Biochemist: The target is a DUF2795 domain-containing protein from Pseudonocardia, possibly just one domain of it: MGSRFHDSTADAIPGAVRRLTLEFPAMPRPEVVQVVRASRSDLAGVPTGAVPELLERLARERLLMRAE

The starting binder is an antibody Fv: VH: QVQLVESGGGVVQPGRSLRLSCAASGFDFEDYSMHWVRQAPGKGLEWVALISRLLQLQYYADSVKGRFTISRDNSKNTVYLQVNTLRAEDTALYYCARALGKPGKSPSRRLKYWGQGTLVTVSS VL: QSVLTQPPSVSAAPGQMVTISCSGSSSNTGSNGRSWYQHLPGTAPKLLIYDNNKRPSGIPDRFSGSKSGTSVTLGITGLQTGDEADYYCGTRGSSSVDTVFGGGTKLTVL

Folding the sequences together gives this model.
Amino acid sequence: MGSRFHDSTADAIPGAVRRLTLEFPAMPRPEVVQVVRASRSDLAGVPTGAVPELLERLARERLLMRAE
Amino acid sequence: QVQLVESGGGVVQPGRSLRLSCAASGFDFEDYSMHWVRQAPGKGLEWVALISRLLQLQYYADSVKGRFTISRDNSKNTVYLQVNTLRAEDTALYYCARALGKPGKSPSRRLKYWGQGTLVTVSS
Amino acid sequence: QSVLTQPPSVSAAPGQMVTISCSGSSSNTGSNGRSWYQHLPGTAPKLLIYDNNKRPSGIPDRFSGSKSGTSVTLGITGLQTGDEADYYCGTRGSSSVDTVFGGGTKLTVL
């Protein structure tokens, strides 16, 4: 919880993809990208300052559910 | 000892609603994804819905999307299934189930623990 | 309908061996790990096998799983009358997060 990283909106997707690709090495990178982009789209109504942390948390749980 | 107890089933007319509950005990409820699975009379098992542990993300079978809502109350160790706009084909025994392991590298849809089910009968 | 195909029934005598197949297509469920569930009449389903060939604690080793291509097989040796049940395979759908069950196989122990 309480992310130690605060990415700007411009950096949110690439940063999340980079870190989650490292966290899920067996997951194909295109699938990680797809989940992160879908997660960003689902956060469209969220204040931009909150997006980097929420994006990574949302995408991480989605990847956990898919990694079966 | 892990225990799951479903309730809230009954006989209702088509188009009506029920709220199913599953009371959980014997484990740290907030650490697990929770599932609903149903079995219509004379049919096989059909997965219905799941709710994730961290962000309470909700996933549904196509057959129930838009009509059913899964939710949880971690303070009551309870998962719910709101079943709306019921149809005859929703008649089934509804099981609550918990995955085998905790979240980690590979959360599982391997359903280790099950309740005994609650019966929903949709009849005119 | 079910995207996992199981035979509708199998039978064998006590003490014998039986296998139950579970086939999926590579476009649907082909590479995903399979689980097997035993459903005895009047009881909750019971997880027998996960990840194709692993047994949860408490499941005897006469239950086994194996994989060949997109097909997975449950093997039951030393059949007992108490094994008479419905058996379901399950997995994750290849294009979604949902859970998929096979249509079930009724095992009769004669």

Where is the site?

Structural biologist: It spans the target's helical stretch from Arg57 to Arg66, the Ala67–Glu68 tail, and a helix-and-loop patch between Glu23 and Glu31. Binder residues are marked HC (heavy chain) or LC (light chain), numbered sequentially along each, and unmarked residues are the target's. All structures and binding effects here are model predictions, so experiments might disagree.

Biochemist: The first trial changes HC Leu54 and HC Leu57 to Ile, and HC Arg109 to Val. What do the originals touch?

Structural biologist: The starting design has no reliable placement, so we can't say. The variant is inferior by the score and also lacks one, leaving no contacts to explain why.

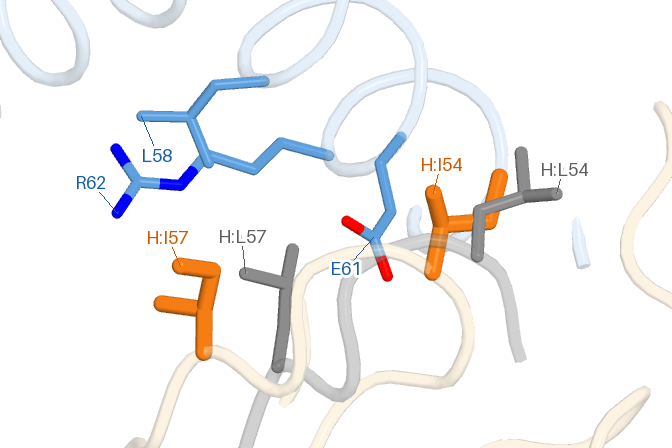
HC Leu54 and HC Leu57 to Ile near Leu58, Glu61 and Arg62, with old side chains gray, new ones orange and target residues blue. These views use one predicted model apiece and draw its polar contacts as dashes; a bond that most other predictions lack is treated as absent in the text.

Biochemist: What about HC Leu54 to Glu, in CDR-H2?

Structural biologist: Again the leucine's partners are unknown. Predicted affinity is far higher, and this becomes the working design. HC Glu54 forms a salt bridge with Arg57 and a backbone hydrogen bond to Glu61, despite lying near that residue's negative charge. A polar side chain probably suits this charged surface better than leucine.

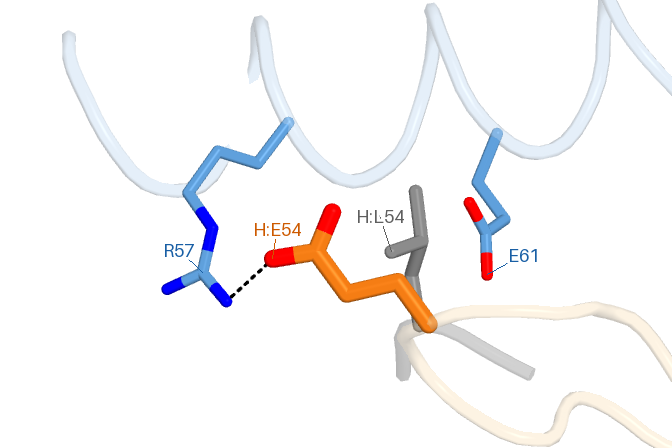
HC Leu54 to Glu, with Arg57 and Glu61.

Biochemist: And next door, HC Leu55 to Asn?

Structural biologist: The leucine rests against Arg57, Leu58 and Glu61, with a backbone hydrogen bond to Glu61. The mutation is predicted to be strongly deleterious, and the binding mode becomes uncertain. Asparagine probably cannot replace the hydrophobic cover over Leu58 and its neighbors' aliphatic stems.

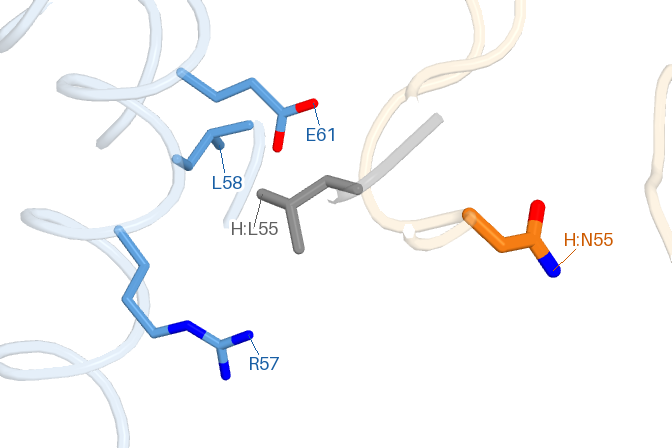
HC Leu55 to Asn, with Arg57, Leu58 and Glu61.

Biochemist: Suppose HC Leu55 goes to Glu, with HC Gly104 to Ile and HC Arg109 to Thr in CDR-H3.

Structural biologist: HC Leu55 packs as before, and HC Gly104 grazes Phe24, Ala26 and Ala67. HC Arg109 hydrogen-bonds to the Met65 and Glu68 backbones, and packs and pairs charges with Glu68. The combination is expected to hurt badly, and no dependable pose emerges. Losing the leucine again may contribute, though the effects can't be separated.

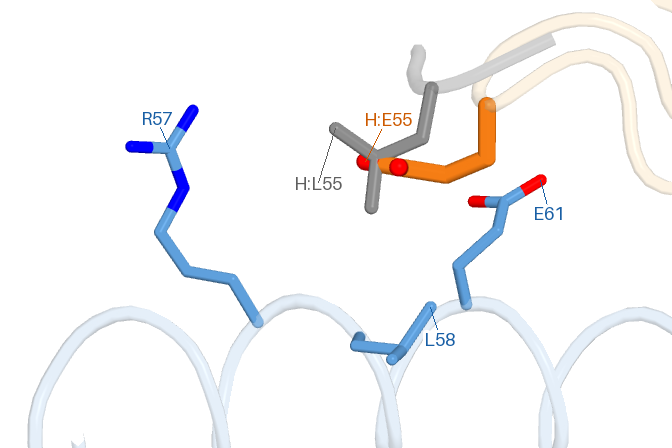
HC Leu55 to Glu, with Arg57, Leu58 and Glu61.

Biochemist: How about HC Lys105 to Pro, HC Arg109 to Ile and LC Ser95 to Gly?

Structural biologist: The lysine brushes Ala26, the serine brushes Arg66, and the arginine holds Met65 and Glu68. This set is predicted to destabilize the complex. HC Pro105 still only brushes Ala26, and LC Gly95 gains a backbone hydrogen bond to Arg66. But HC Ile109 hardly reaches Glu68, and LC Arg92 loses its salt bridge to Glu31, losses that may outweigh the gain.

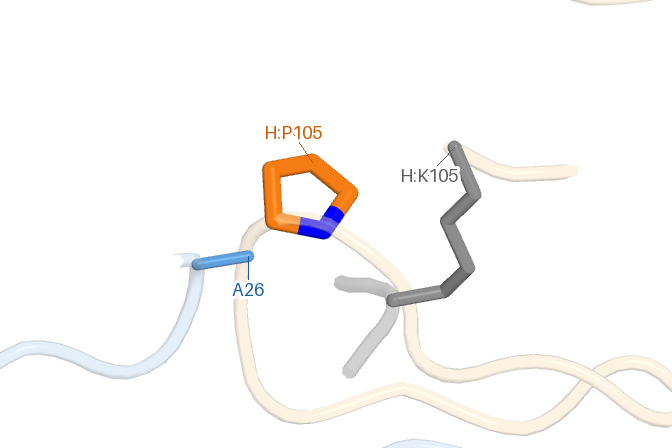
HC Lys105 to Pro near Ala26, with the old binder overlaid on the new pose.

Biochemist: What does HC Arg109 to Ile do alone?

Structural biologist: Replacing that partner of Met65 and Glu68 gives lower predicted affinity. Isoleucine keeps the packing and backbone bond with Glu68, but loses the salt bridge and the Met65 hydrogen bond. The LC Arg92 bridge to Glu31 goes too. The missing polar contacts are a likely cost.

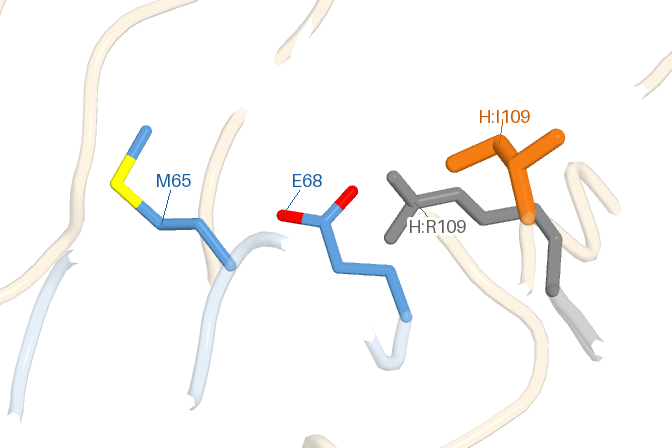
HC Arg109 to Ile, with Met65 and Glu68.

Biochemist: And HC Ser108 to Asn, HC Arg109 to Trp and HC Arg110 to Lys together?

Structural biologist: Alongside the HC Arg109 contacts, HC Ser108 bonds backbone to backbone with Glu68, and HC Arg110 bonds to the Ala67 backbone. The trial is predicted to be neutral, so the working design stands. The pose shifts: HC Asn108 packs against Met65 and bonds to its backbone, HC Trp109 leans on Glu68, and HC Lys110 has no lasting contact. LC Arg92 now pairs with Glu68, so other residues apparently can take over the roles of HC Arg109.

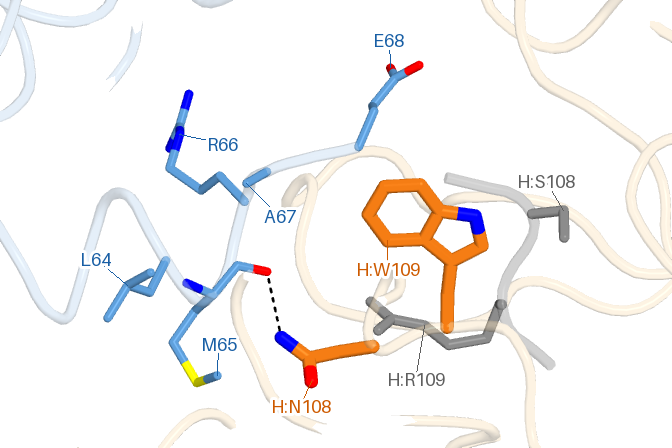
HC Ser108 to Asn and HC Arg109 to Trp beside Leu64 through Glu68, with the old binder overlaid on the new pose.

Biochemist: What happens with HC Lys102 to Leu?

Structural biologist: The lysine has no consistent target contact. The variant is far inferior by the score and cannot be placed reliably. Contacts don't explain this, though an effect on the shape of CDR-H3 is possible.

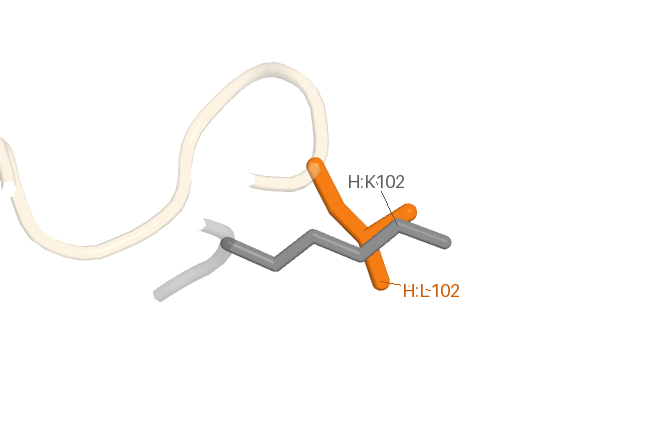
HC Lys102 to Leu, overlaid on the earlier pose, with no target residue close enough to draw.

Biochemist: And HC Arg53 to Gly?

Structural biologist: The arginine only skims Glu61 and Leu64. Predicted affinity is much lower, and the pose is uncertain. Such light contacts hardly account for that; glycine may make CDR-H2 too flexible.

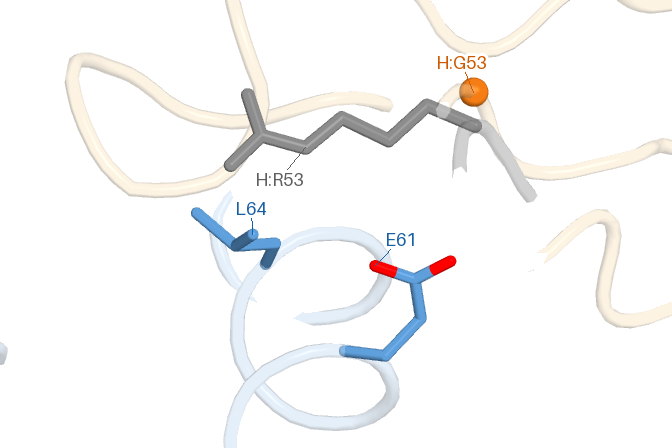
HC Arg53 to Gly, overlaid on the earlier pose near Glu61 and Leu64.

Biochemist: Take HC Ser52 to Asn, HC Arg53 to Leu and HC Leu57 to Tyr.

Structural biologist: HC Ser52 hydrogen-bonds to Glu61 and nestles against it and Met65. HC Arg53 skims the helix, while HC Leu57 covers Leu58, Glu61 and Met65. These mutations are predicted to destabilize the complex greatly, leaving no trustworthy pose. Larger side chains at HC positions 52 and 57 may crowd the helix, but neither is tested alone here.

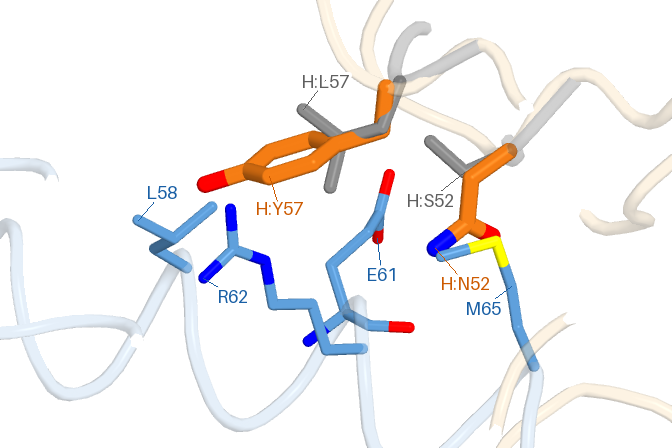
HC Ser52 to Asn and HC Leu57 to Tyr, overlaid on the earlier pose near Leu58, Glu61, Arg62 and Met65.

Biochemist: What of HC Gly104 to Leu, HC Ser106 to Asp and LC Ser94 to Thr?

Structural biologist: Both HC residues graze Ala26 and Ala67, the glycine also Phe24 and the serine also Glu68. LC Ser94 has no regular partner. The set is expected to hurt substantially. HC Leu104 gains a backbone bond with Ala67, the other two make only glancing contacts, and HC Pro107 leaves Ala67. These modest shifts don't explain so large a drop.

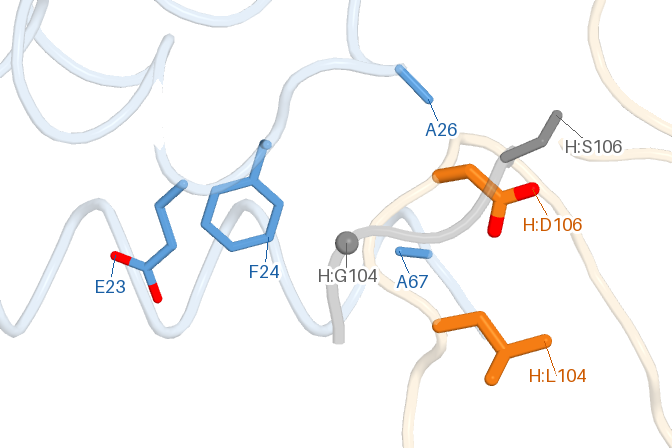
HC Gly104 to Leu and HC Ser106 to Asp, with Glu23, Phe24, Ala26 and Ala67.

Biochemist: What if the charge is reversed, HC Glu54 to Arg?

Structural biologist: The glutamate pairs with Arg57 and makes a backbone bond to Glu61. Predicted affinity is essentially unchanged, and the working design keeps Glu. Arginine retains the backbone bond, losing both the salt bridge and the like-charge encounter with Glu61. Since either charge serves, polarity probably matters more here than that particular bridge.

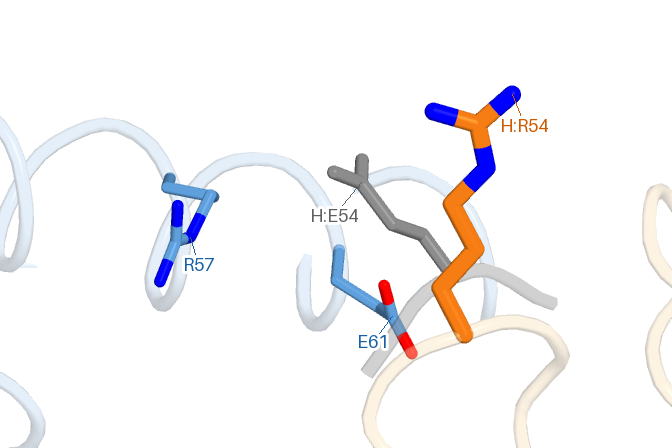
HC Glu54 to Arg, with Arg57 and Glu61.

Biochemist: And HC Ser52 to Lys by itself?

Structural biologist: The serine sits against Glu61 and Met65, bonding to the former. Lysine is predicted to be highly deleterious, with no settled pose. Its charge could complement Glu61, but there is probably too little room.

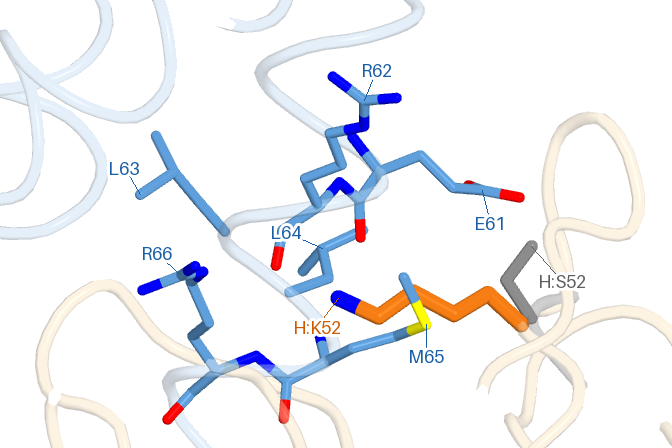
HC Ser52 to Lys, overlaid on the earlier pose beside Glu61 through Arg66.

Biochemist: How do HC Gly104 to Arg, LC Gly93 to Arg and LC Ser95 to Gly fare?

Structural biologist: HC Gly104 grazes Phe24, Ala26 and Ala67, LC Gly93 has no steady partner, and LC Ser95 brushes Arg66. Together they are predicted to be beneficial, and all three enter the working design. HC Arg104 packs against Glu23, Phe24 and Leu64 and forms a salt bridge with Glu23, although Arg60 is close. LC Gly95 makes its backbone bond to Arg66, while LC Arg93 finds no steady partner either. HC Pro107 moves onto Met27 and Pro28. Reaching Glu23 plausibly helps, but no mutation can be credited individually.

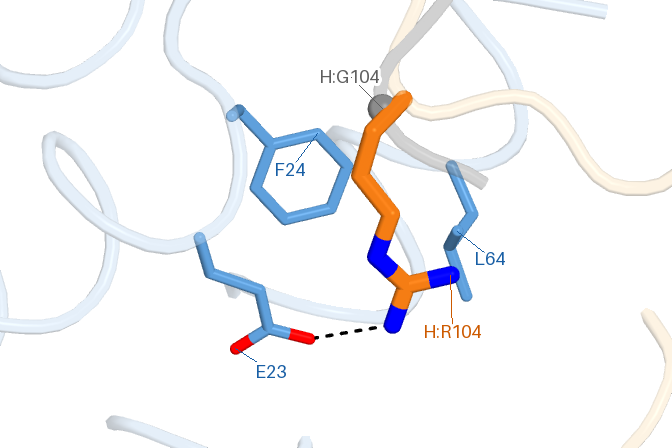
HC Gly104 to Arg, with Glu23, Phe24 and Leu64.

Biochemist: What about HC Ser52 to Asp, LC Gly95 back to Ser and LC Ser96 to Ala?

Structural biologist: HC Ser52 bonds to Glu61, LC Gly95 bonds to Arg66, and LC Ser96 just reaches Arg66. Predicted affinity is far lower, and the placement becomes unreliable. Aspartate may crowd and repel Glu61, though the LC mutations could contribute.

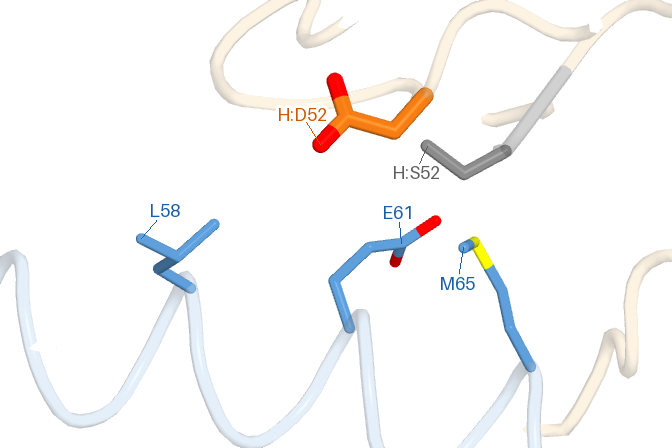
HC Ser52 to Asp, with Leu58, Glu61 and Met65.

Biochemist: And HC Ser33 to Phe, HC Arg53 to Phe and LC Val97 to Thr?

Structural biologist: HC Ser33, in CDR-H1, hydrogen-bonds to Glu68, HC Arg53 skims Glu61 and Leu64, and LC Val97 rests on Met65. The variant is markedly inferior by the score. Both phenylalanines pack against Leu64, HC Phe33 also meets Met65, and LC Thr97 stays on Met65. However, the pose shifts, and Glu68 loses its hydrogen bonds from HC Ser33 and HC His35. The new packing probably cannot repay that.

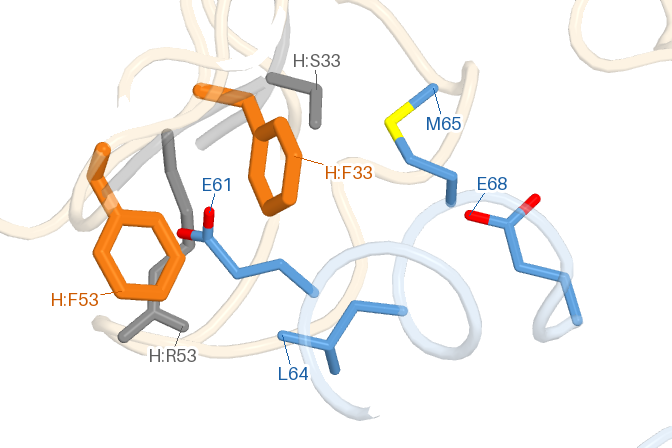
HC Ser33 to Phe and HC Arg53 to Phe, with Glu61, Leu64, Met65 and Glu68.

Biochemist: Which design is best overall?

Structural biologist: The one carrying HC Leu54 to Glu, HC Gly104 to Arg, LC Gly93 to Arg and LC Ser95 to Gly. It is far superior to the start by the score, though its predicted interface is only moderately confident: VH: QVQLVESGGGVVQPGRSLRLSCAASGFDFEDYSMHWVRQAPGKGLEWVALISRELQLQYYADSVKGRFTISRDNSKNTVYLQVNTLRAEDTALYYCARALGKPRKSPSRRLKYWGQGTLVTVSS VL: QSVLTQPPSVSAAPGQMVTISCSGSSSNTGSNGRSWYQHLPGTAPKLLIYDNNKRPSGIPDRFSGSKSGTSVTLGITGLQTGDEADYYCGTRRSGSVDTVFGGGTKLTVL

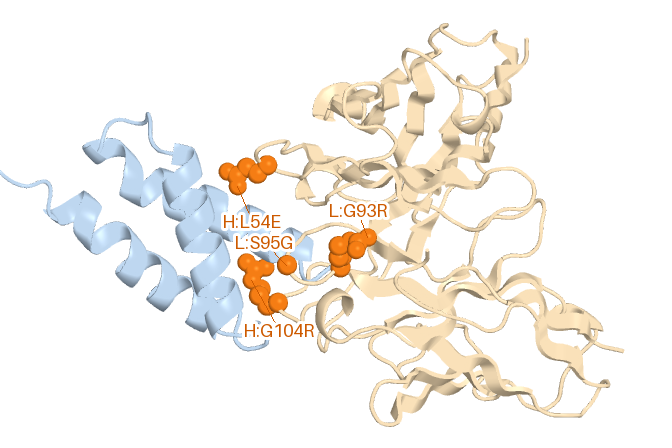
The final complex, with the target pale blue, the binder pale orange and side chains differing from the start as orange spheres.

Biochemist: So what does this target want from a binder?

Structural biologist: The predictions favor hydrophobic cover for Leu58 and Met65, supplied by HC Leu50, HC Leu55, HC Leu57, HC Tyr59 and LC Val97. They favor a small hydroxyl side chain at HC position 52 facing Glu61, and a charged one of either sign at HC position 54. Glu68 takes polar partners: HC Ser33, HC His35, HC Arg109 and HC Arg110. At the edges, HC Arg104 pairs with Glu23, LC Arg92 pairs with Glu31, and LC Gly95 bonds to Arg66, although their individual worth is untested.

The predictions argue against bulk at HC position 52, polar replacements for HC Leu55, and trading the polar contacts around Glu68 for packing without compensation. They also favor keeping HC Arg53 and HC Lys102, which seem to matter despite touching the target little or not at all.